Q: A loop phenylalanine stands out in this site, beside a largely hydrophobic helix. The target is a carrier domain-containing protein from Idiomarinaceae, and the binder is a 76-residue minibinder.

Target sequence: MTIREHQLEQMIRDVMDEVAAETGRETLNQIDSQTLLAESGLDSLGLAIVMARLETRLGFDPFARTSDAQFPRTFSELVALYRRQL

Starting binder: DKEIEKKIKFLKELLEQVKEQKEELEREVKEAKKEGASPGTLAKLENFLEDYKRAERIVKEYIENAEEALERLRNQ

Predicted complex (target, then binder):
């Protein structure tokens, strides 16, 4: 399956909403590319779960292209981790 | 140096949180099986446990990368 960047962003938003609902949060704040993930309504634990679920759905490891990947702080950084695999 | 050390501390604290939740879910799955929980309930719990196992591996990889970076700086 081929995923374009805006489809990837929507999938990531959908997974973030799923994790928030499962961890007892109501809804996340509106997110754009510069949004700090800590301001979205997810904590660091929730973000780690988001990344785990994205690995399952996308079928690839965010570290596959780089050993120097850093823990993402913004939405655009999170998207970039997975875009490298496309 | 100090920024990398700060990242390592943050990541190690996050790792402990992930491990605690994973261990709690492991207990919940074991108890649900003993009590004869429905297949749907068990599947939901086991999917959550798999998420936490993957999260644990991911955070460990970030820690290893950061520790390697710190070691390289100190050996220059």
């Amino acid at each position: 399956m081929t995923i374009r960047e805006h489809q990837l962003e929507q999938m990531i938003r959908d997974v973030m909403d799923e994790v928030a609902a499962e961890t007892g949060r109501e809804t996340l704040n509106q997110i754009d590319s510069q949004t700090l993930l800590a301001e979205s309504g997810l904590d660091s634990l929730g973000l780690a779960i988001v990344m785990a679920r994205l690995e399952t759905r996308l079928g690839f490891d965010p570290f596959a292209r780089t050993s120097d990947a850093q823990f993402p702080r913004t939405f655009s950084e999170l998207v970039a981790l997975y875009r490298r695999q496309l | 140096d100090k920024e990398i050390e700060k990242k390592i501390k943050f990541l190690k604290e996050l790792l402990e949180q992930v491990k605690e939740q994973k261990e709690e879910l492991e207990r919940e799955v074991k108890e649900a099986k003993k009590e004869g929980a429905s297949p749907g309930t068990l599947a939901k719990l086991e999917n959550f446990l798999e998420d936490y196992k993957r999260a644990e591996r991911i955070v460990k990889e970030y820690i290893e990368n950061a520790e390697e970076a710190l070691e390289r700086l100190r050996n220059q």

How do they meet?

A: The binder's first helix rests on target F71, that phenylalanine, and on S44 and L45. Its second helix runs along target A48 to T56 and reaches the loop around F63. All structures and outcomes here are computed rather than measured, so read every effect on binding as a prediction. Each variant carries replacements in the binder and is compared with the reference, the best design so far.

Q: What does Q17->F do in the first helix?

A: Predicted affinity decreases sharply. Q17 only grazes target L45, and with phenylalanine the binder has no reliable placement. A rigid ring may fit this edge poorly, though so light a contact explains little.

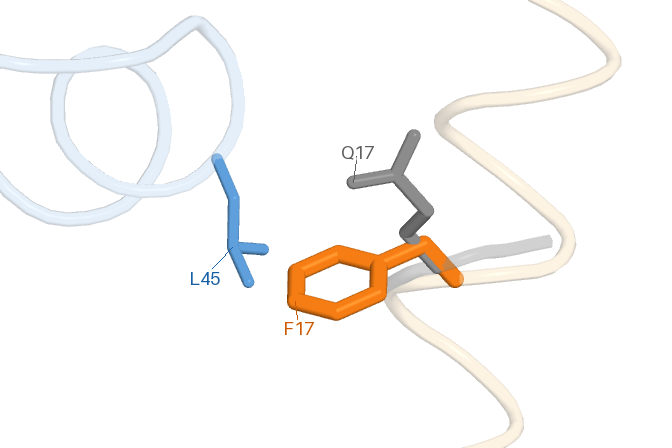
Q17->F is overlaid on the reference pose near target L45, with the old side chain gray, the new one orange and the target blue. Only one of the repeated predictions is pictured each time, with dashes for its possible hydrogen bonds; the text follows the consensus of the predictions, so the two can differ.

Q: And R54->P/Y62->R, in the second helix?

A: It is a large predicted loss. R54 lies against target A52 and hydrogen-bonds to T56, while Y62 nestles among target M51, F63, A69, Q70 and F71. No convincing complex remains. Proline could disrupt the helix, and arginine puts charge in mostly hydrophobic surroundings, so either could be responsible.

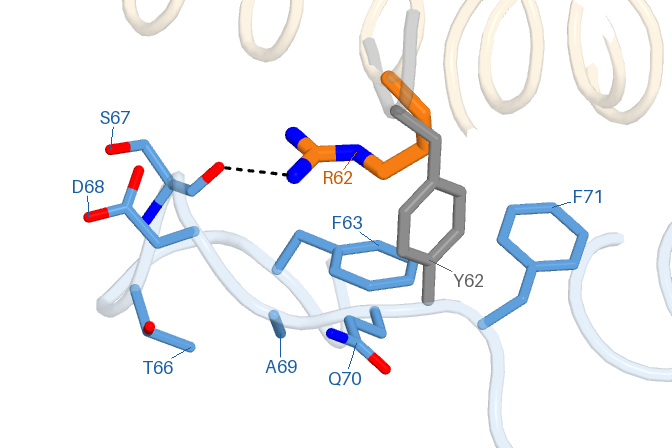
Y62->R is shown beside the target loop, including F63, A69, Q70 and F71.

Q: How does L14->F/Q17->H fare?

A: It is far inferior by the score. L14 fits against target S44, L45 and F71, with Q17 a turn along the helix, and the variant's position is uncertain. Phenylalanine may crowd the leucine's space, but histidine's share cannot be separated.

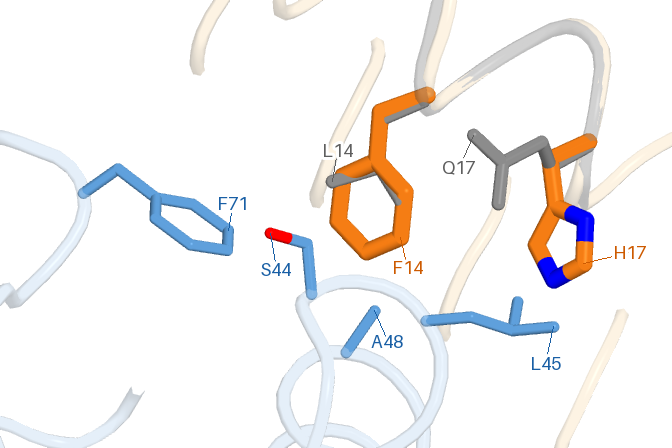
L14->F/Q17->H is superimposed on the reference pose by target S44, L45, A48 and F71.

Q: What about K6->R/L45->A, one in each binder helix?

A: The pair is predicted to be harmless, with no real gain. Neither position holds a steady contact before or after. Binder R54 picks up a salt bridge to target E55, but the starting design stays the reference.

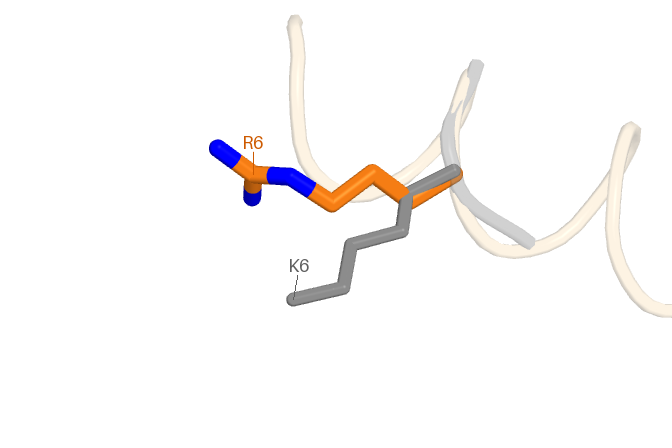
K6->R appears with no target residue near enough to draw.

Q: What happens with A55->W in the second helix?

A: It is predicted to be very harmful. The alanine's methyl group sits against target A48, and tryptophan leaves no dependable binding arrangement. The helices probably approach too closely here to admit a large ring.

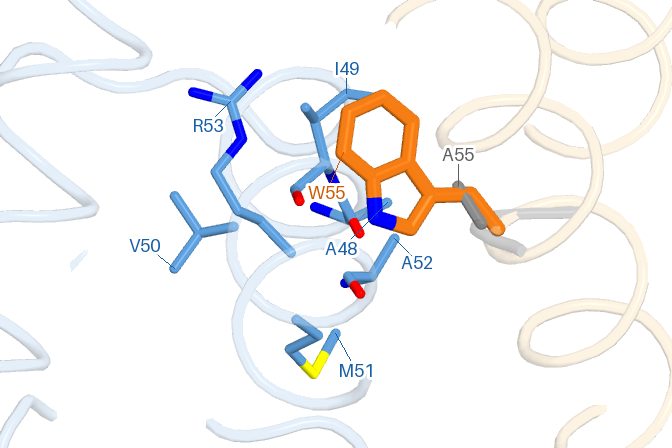
A55->W is overlaid on the reference pose against target A48 through R53.

Q: And F48->W/I58->V, on that same helix?

A: Predicted affinity decreases greatly. Tryptophan keeps the contact with target E22 and adds T23 and I49, while valine keeps target M51 but loses A52. The shorter valine may loosen central packing, or tryptophan may fit awkwardly. Touching more residues does not ensure a gain.

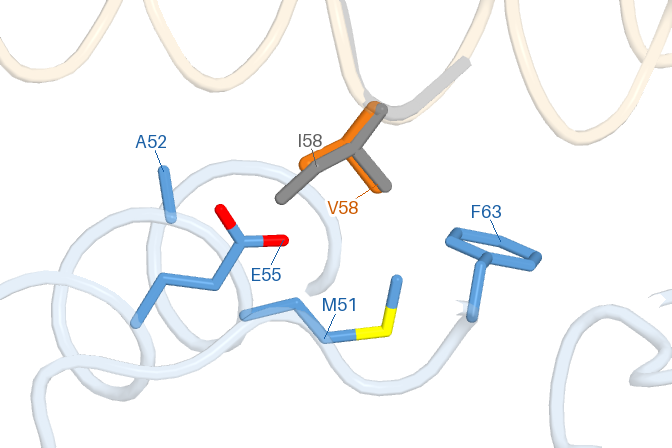
I58->V is shown with target M51, A52, E55 and F63.

Q: What comes of I58->T/N65->H?

A: A large predicted loss follows. I58 covers target M51 and A52, N65 brushes target F63 and S67, and the variant cannot be placed with confidence. Both replacements at 58 so far remove hydrophobic bulk, which suggests that it matters, although neither comes alone.

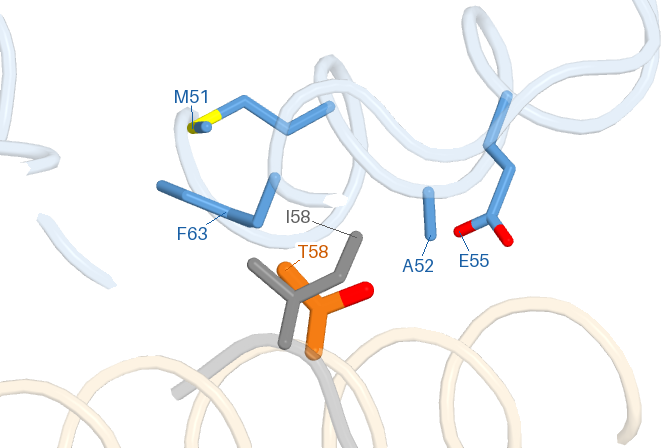
I58->T appears among target M51, A52, E55 and F63.

Q: How about L14->E in the first helix?

A: This is predicted to be strongly harmful. Leucine's packing against target S44, L45 and F71 gives way to an unresolved complex. Burying a carboxylate against that greasy surface is probably costly.

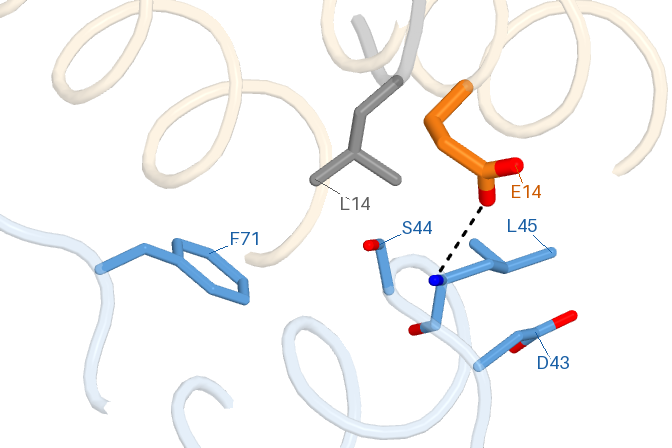
L14->E is drawn with target D43, S44, L45 and F71.

Q: And N65->A, further along the second helix?

A: Predicted affinity is essentially unchanged. Alanine skims target F63 and S67 just as asparagine does, so this side chain seems to contribute little here. The reference keeps N65.

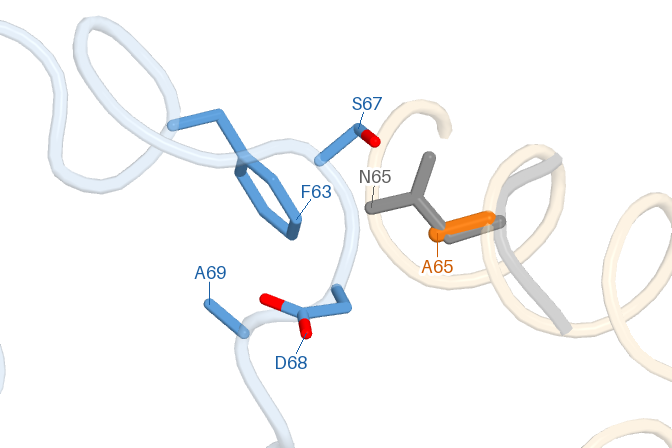
N65->A is shown near target F63, S67, D68 and A69.

Q: What does D51->I/E61->F do on that helix?

A: It is much inferior by the score. D51 touches target I49 and forms a salt bridge with R53, while E61 leans on target F63. With both made hydrophobic, no trustworthy placement emerges. Losing the charge pair is one plausible cause.

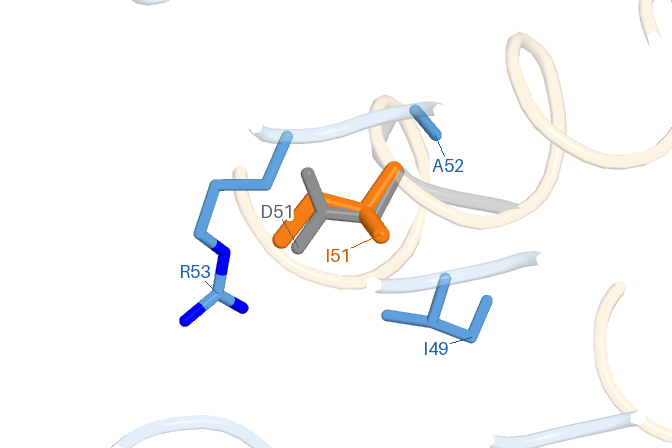
D51->I is laid onto the reference pose beside target I49, A52 and R53.

Q: What about D51->F/R54->Y?

A: The predicted loss is large, and the binding geometry is uncertain. Phenylalanine cannot replace the salt bridge to target R53, and tyrosine may not reproduce arginine's contacts with target A52 and T56. Two rings may also crowd this partly polar stretch.

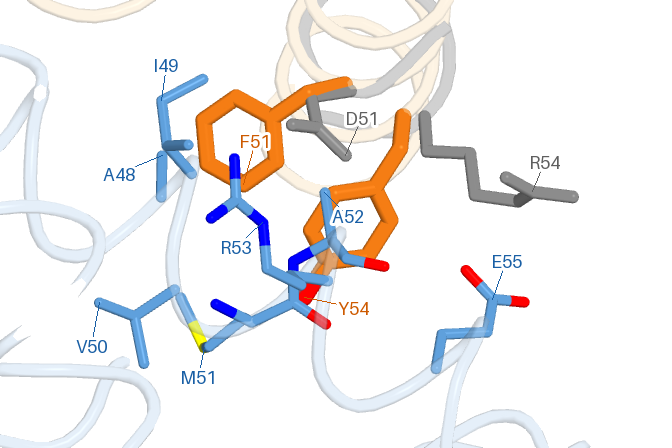
D51->F/R54->Y is overlaid on the reference pose near target I49, A52, R53 and E55.

Q: How does K7->R/E61->K fare, with one replacement in each helix?

A: Predicted affinity increases, and this becomes the reference. The direct contacts hardly explain it: position 7 trades a hydrogen bond to target Q70 for a like charge near R73, and position 61 stops resting on target F63. Elsewhere, binder E3 gains a salt bridge to target R73, and binder N65 hydrogen-bonds to the backbone of target A69. Those bonds may help, as may removing an acid near target D61, but neither replacement is isolated.

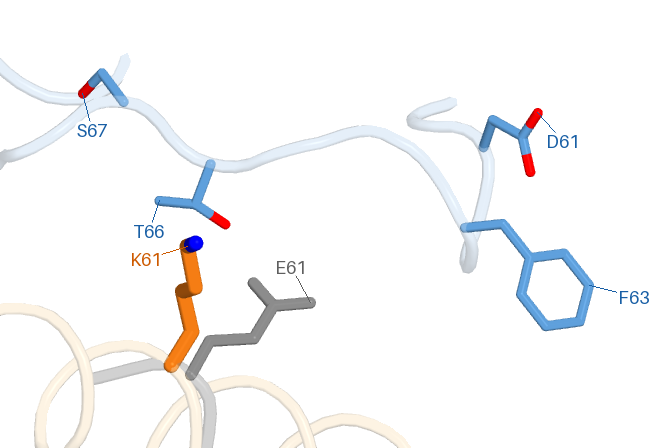
E61->K is shown with target D61, F63, T66 and S67.

Q: From there, what does E3->S/D51->T do?

A: It is predicted to be harmful. Serine, near the binder's beginning, drops the salt bridge to target R73. Threonine drops the one to target R53 and only grazes that residue, I49 and A52. At least one of these charge pairs probably matters.

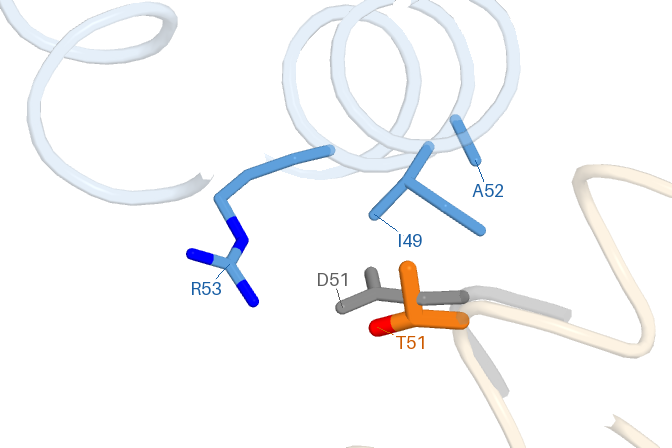
D51->T appears beside target I49, A52 and R53.

Q: And Q17->R/D51->E?

A: This is a predicted gain, and both replacements carry forward. Where glutamine merely brushes target L45, arginine forms a salt bridge with target D43 and a hydrogen bond to S44. E51 keeps aspartate's contacts with target I49 and R53, and its longer chain also lies against R53. Binder L14 shifts from target L45 to A48, and binder N65 adds a backbone hydrogen bond with target Q70. Both replacements complement target charges, so either may drive the gain.

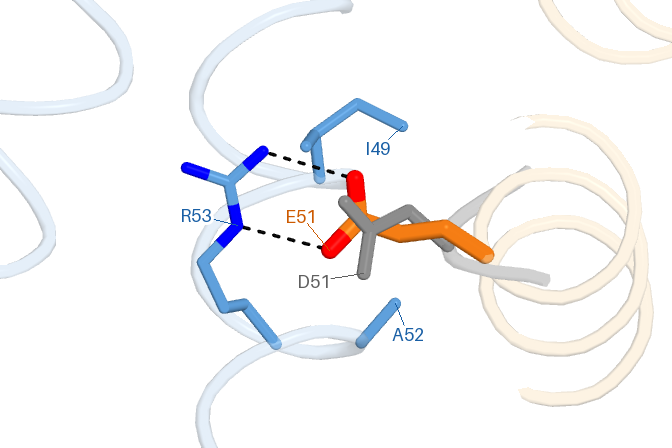
D51->E is drawn with target I49, A52 and R53.

Q: What follows from E51->R/R57->Y in the second helix?

A: Predicted affinity decreases steeply. In the reference, E51 pairs with target R53 and R57 with target E55, whereas the variant has no credible docking position. Arginine at 51 would face a like charge, and tyrosine cannot form the other salt bridge, so both may hurt.

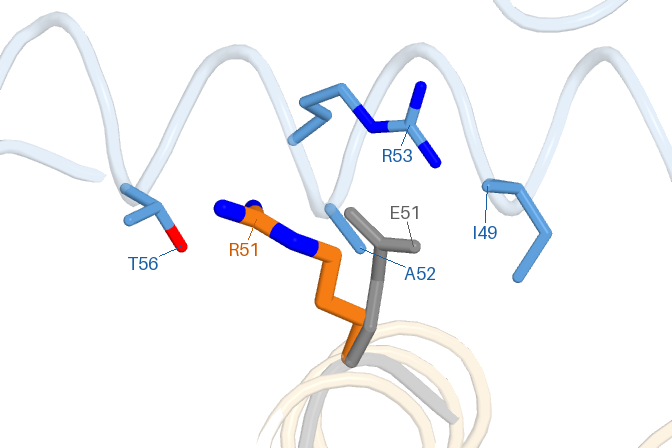
E51->R is superimposed on the reference pose by target I49, A52, R53 and T56.

Q: What about E3->W/R57->V?

A: It is far inferior by the score. The salt bridges to target R73 and E55 vanish, and neither new side chain finds a lasting contact. Binder L14, E51 and R54 also lose interactions, which suggests a wider loosening.

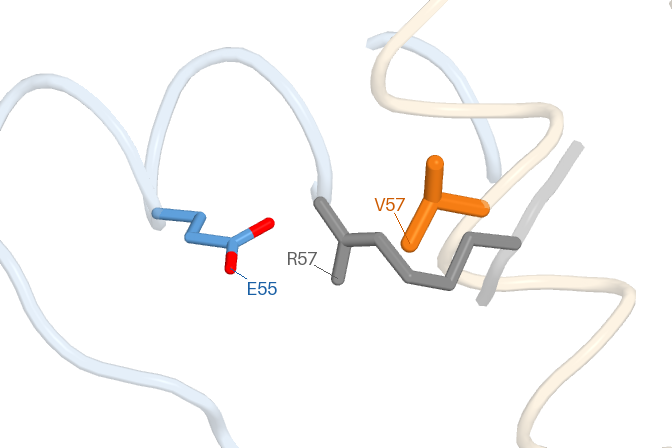
R57->V is shown with target E55.

Q: How does Y62->F fare?

A: It is predicted to be helpful and joins the reference. Phenylalanine meets the same target residues as tyrosine: M51, F63, A69, Q70 and F71. The pocket may prefer a ring with no hydroxyl to bury. Meanwhile, binder R54 exchanges its salt bridge to target E55 for packing, and binder I58 loses target A52.

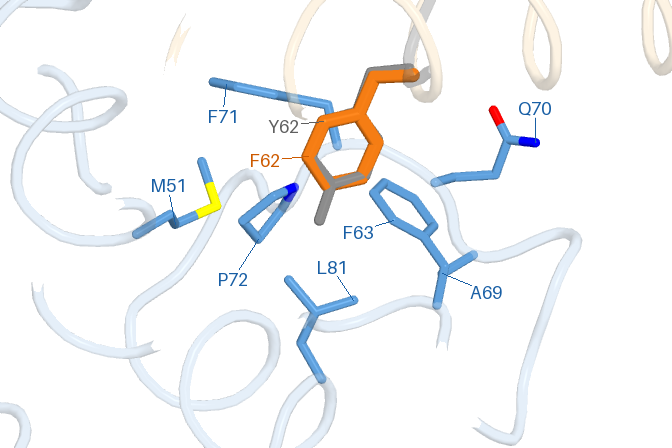
Y62->F appears among target M51, F63, A69 through P72, and L81.

Q: And F10->G in the first helix?

A: It is predicted to be harmless, but no better, so F10 stays. Glycine gives up the ring's contacts with target S44 and F71. Binder L14 regains target L45 and binder I58 regains target A52, which may compensate, although binder E51 nears the like-charged target E22.

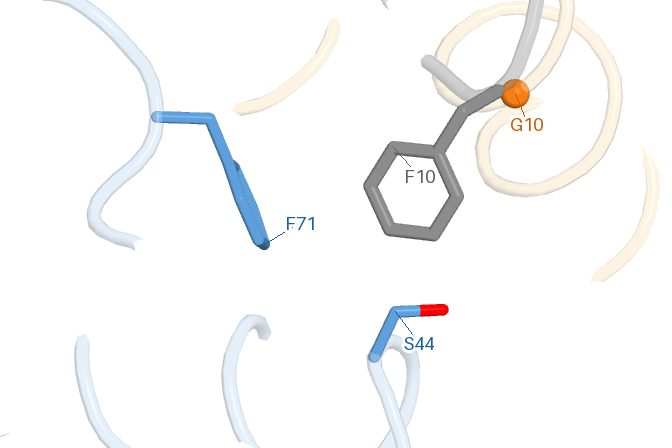
F10->G is drawn beside target S44 and F71.

Q: Which design is best overall?

A: The one carrying K7->R/Q17->R/D51->E/E61->K/Y62->F, which is far superior to the start by the score and has a confidently modeled interface.

Final binder: DKEIEKRIKFLKELLERVKEQKEELEREVKEAKKEGASPGTLAKLENFLEEYKRAERIVKKFIENAEEALERLRNQ

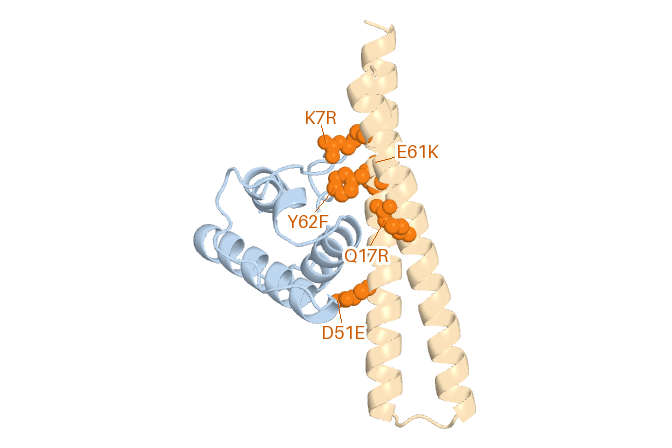
The whole final complex shows the target in pale blue and the binder in pale orange, with side chains that differ from the start as orange spheres.

Q: What does this target want from a binder?

A: The predictions favor a closely fitted hydrophobic center. Binder L11, L14 and V18 cover the patch formed by target F71 and L45, and binder Y52 covers target L45 and I49. A small residue at binder 55 suits target A48, while binder I58 meets target M51 and F63. In the loop pocket, phenylalanine is preferred to tyrosine at binder 62.

Around that center they favor complementary charges: an acid at binder 51 for target R53, arginine at 57 for target E55 and D61, arginine at 17 near target D43 and S44, and perhaps an acid at 3 for target R73. These preferences rest mostly on paired replacements, so individual credit is uncertain. In the final model, binder R54 also hydrogen-bonds to target T56, and binder K61 and N65 to the target loop's backbone.

Binder positions 6, 10, 45 and 65 each tolerate a replacement. The predictions argue against an acid at 14, phenylalanine at 17 and bulk at 55, and more tentatively against shrinking 58 or giving up the salt bridges at 51 and 57.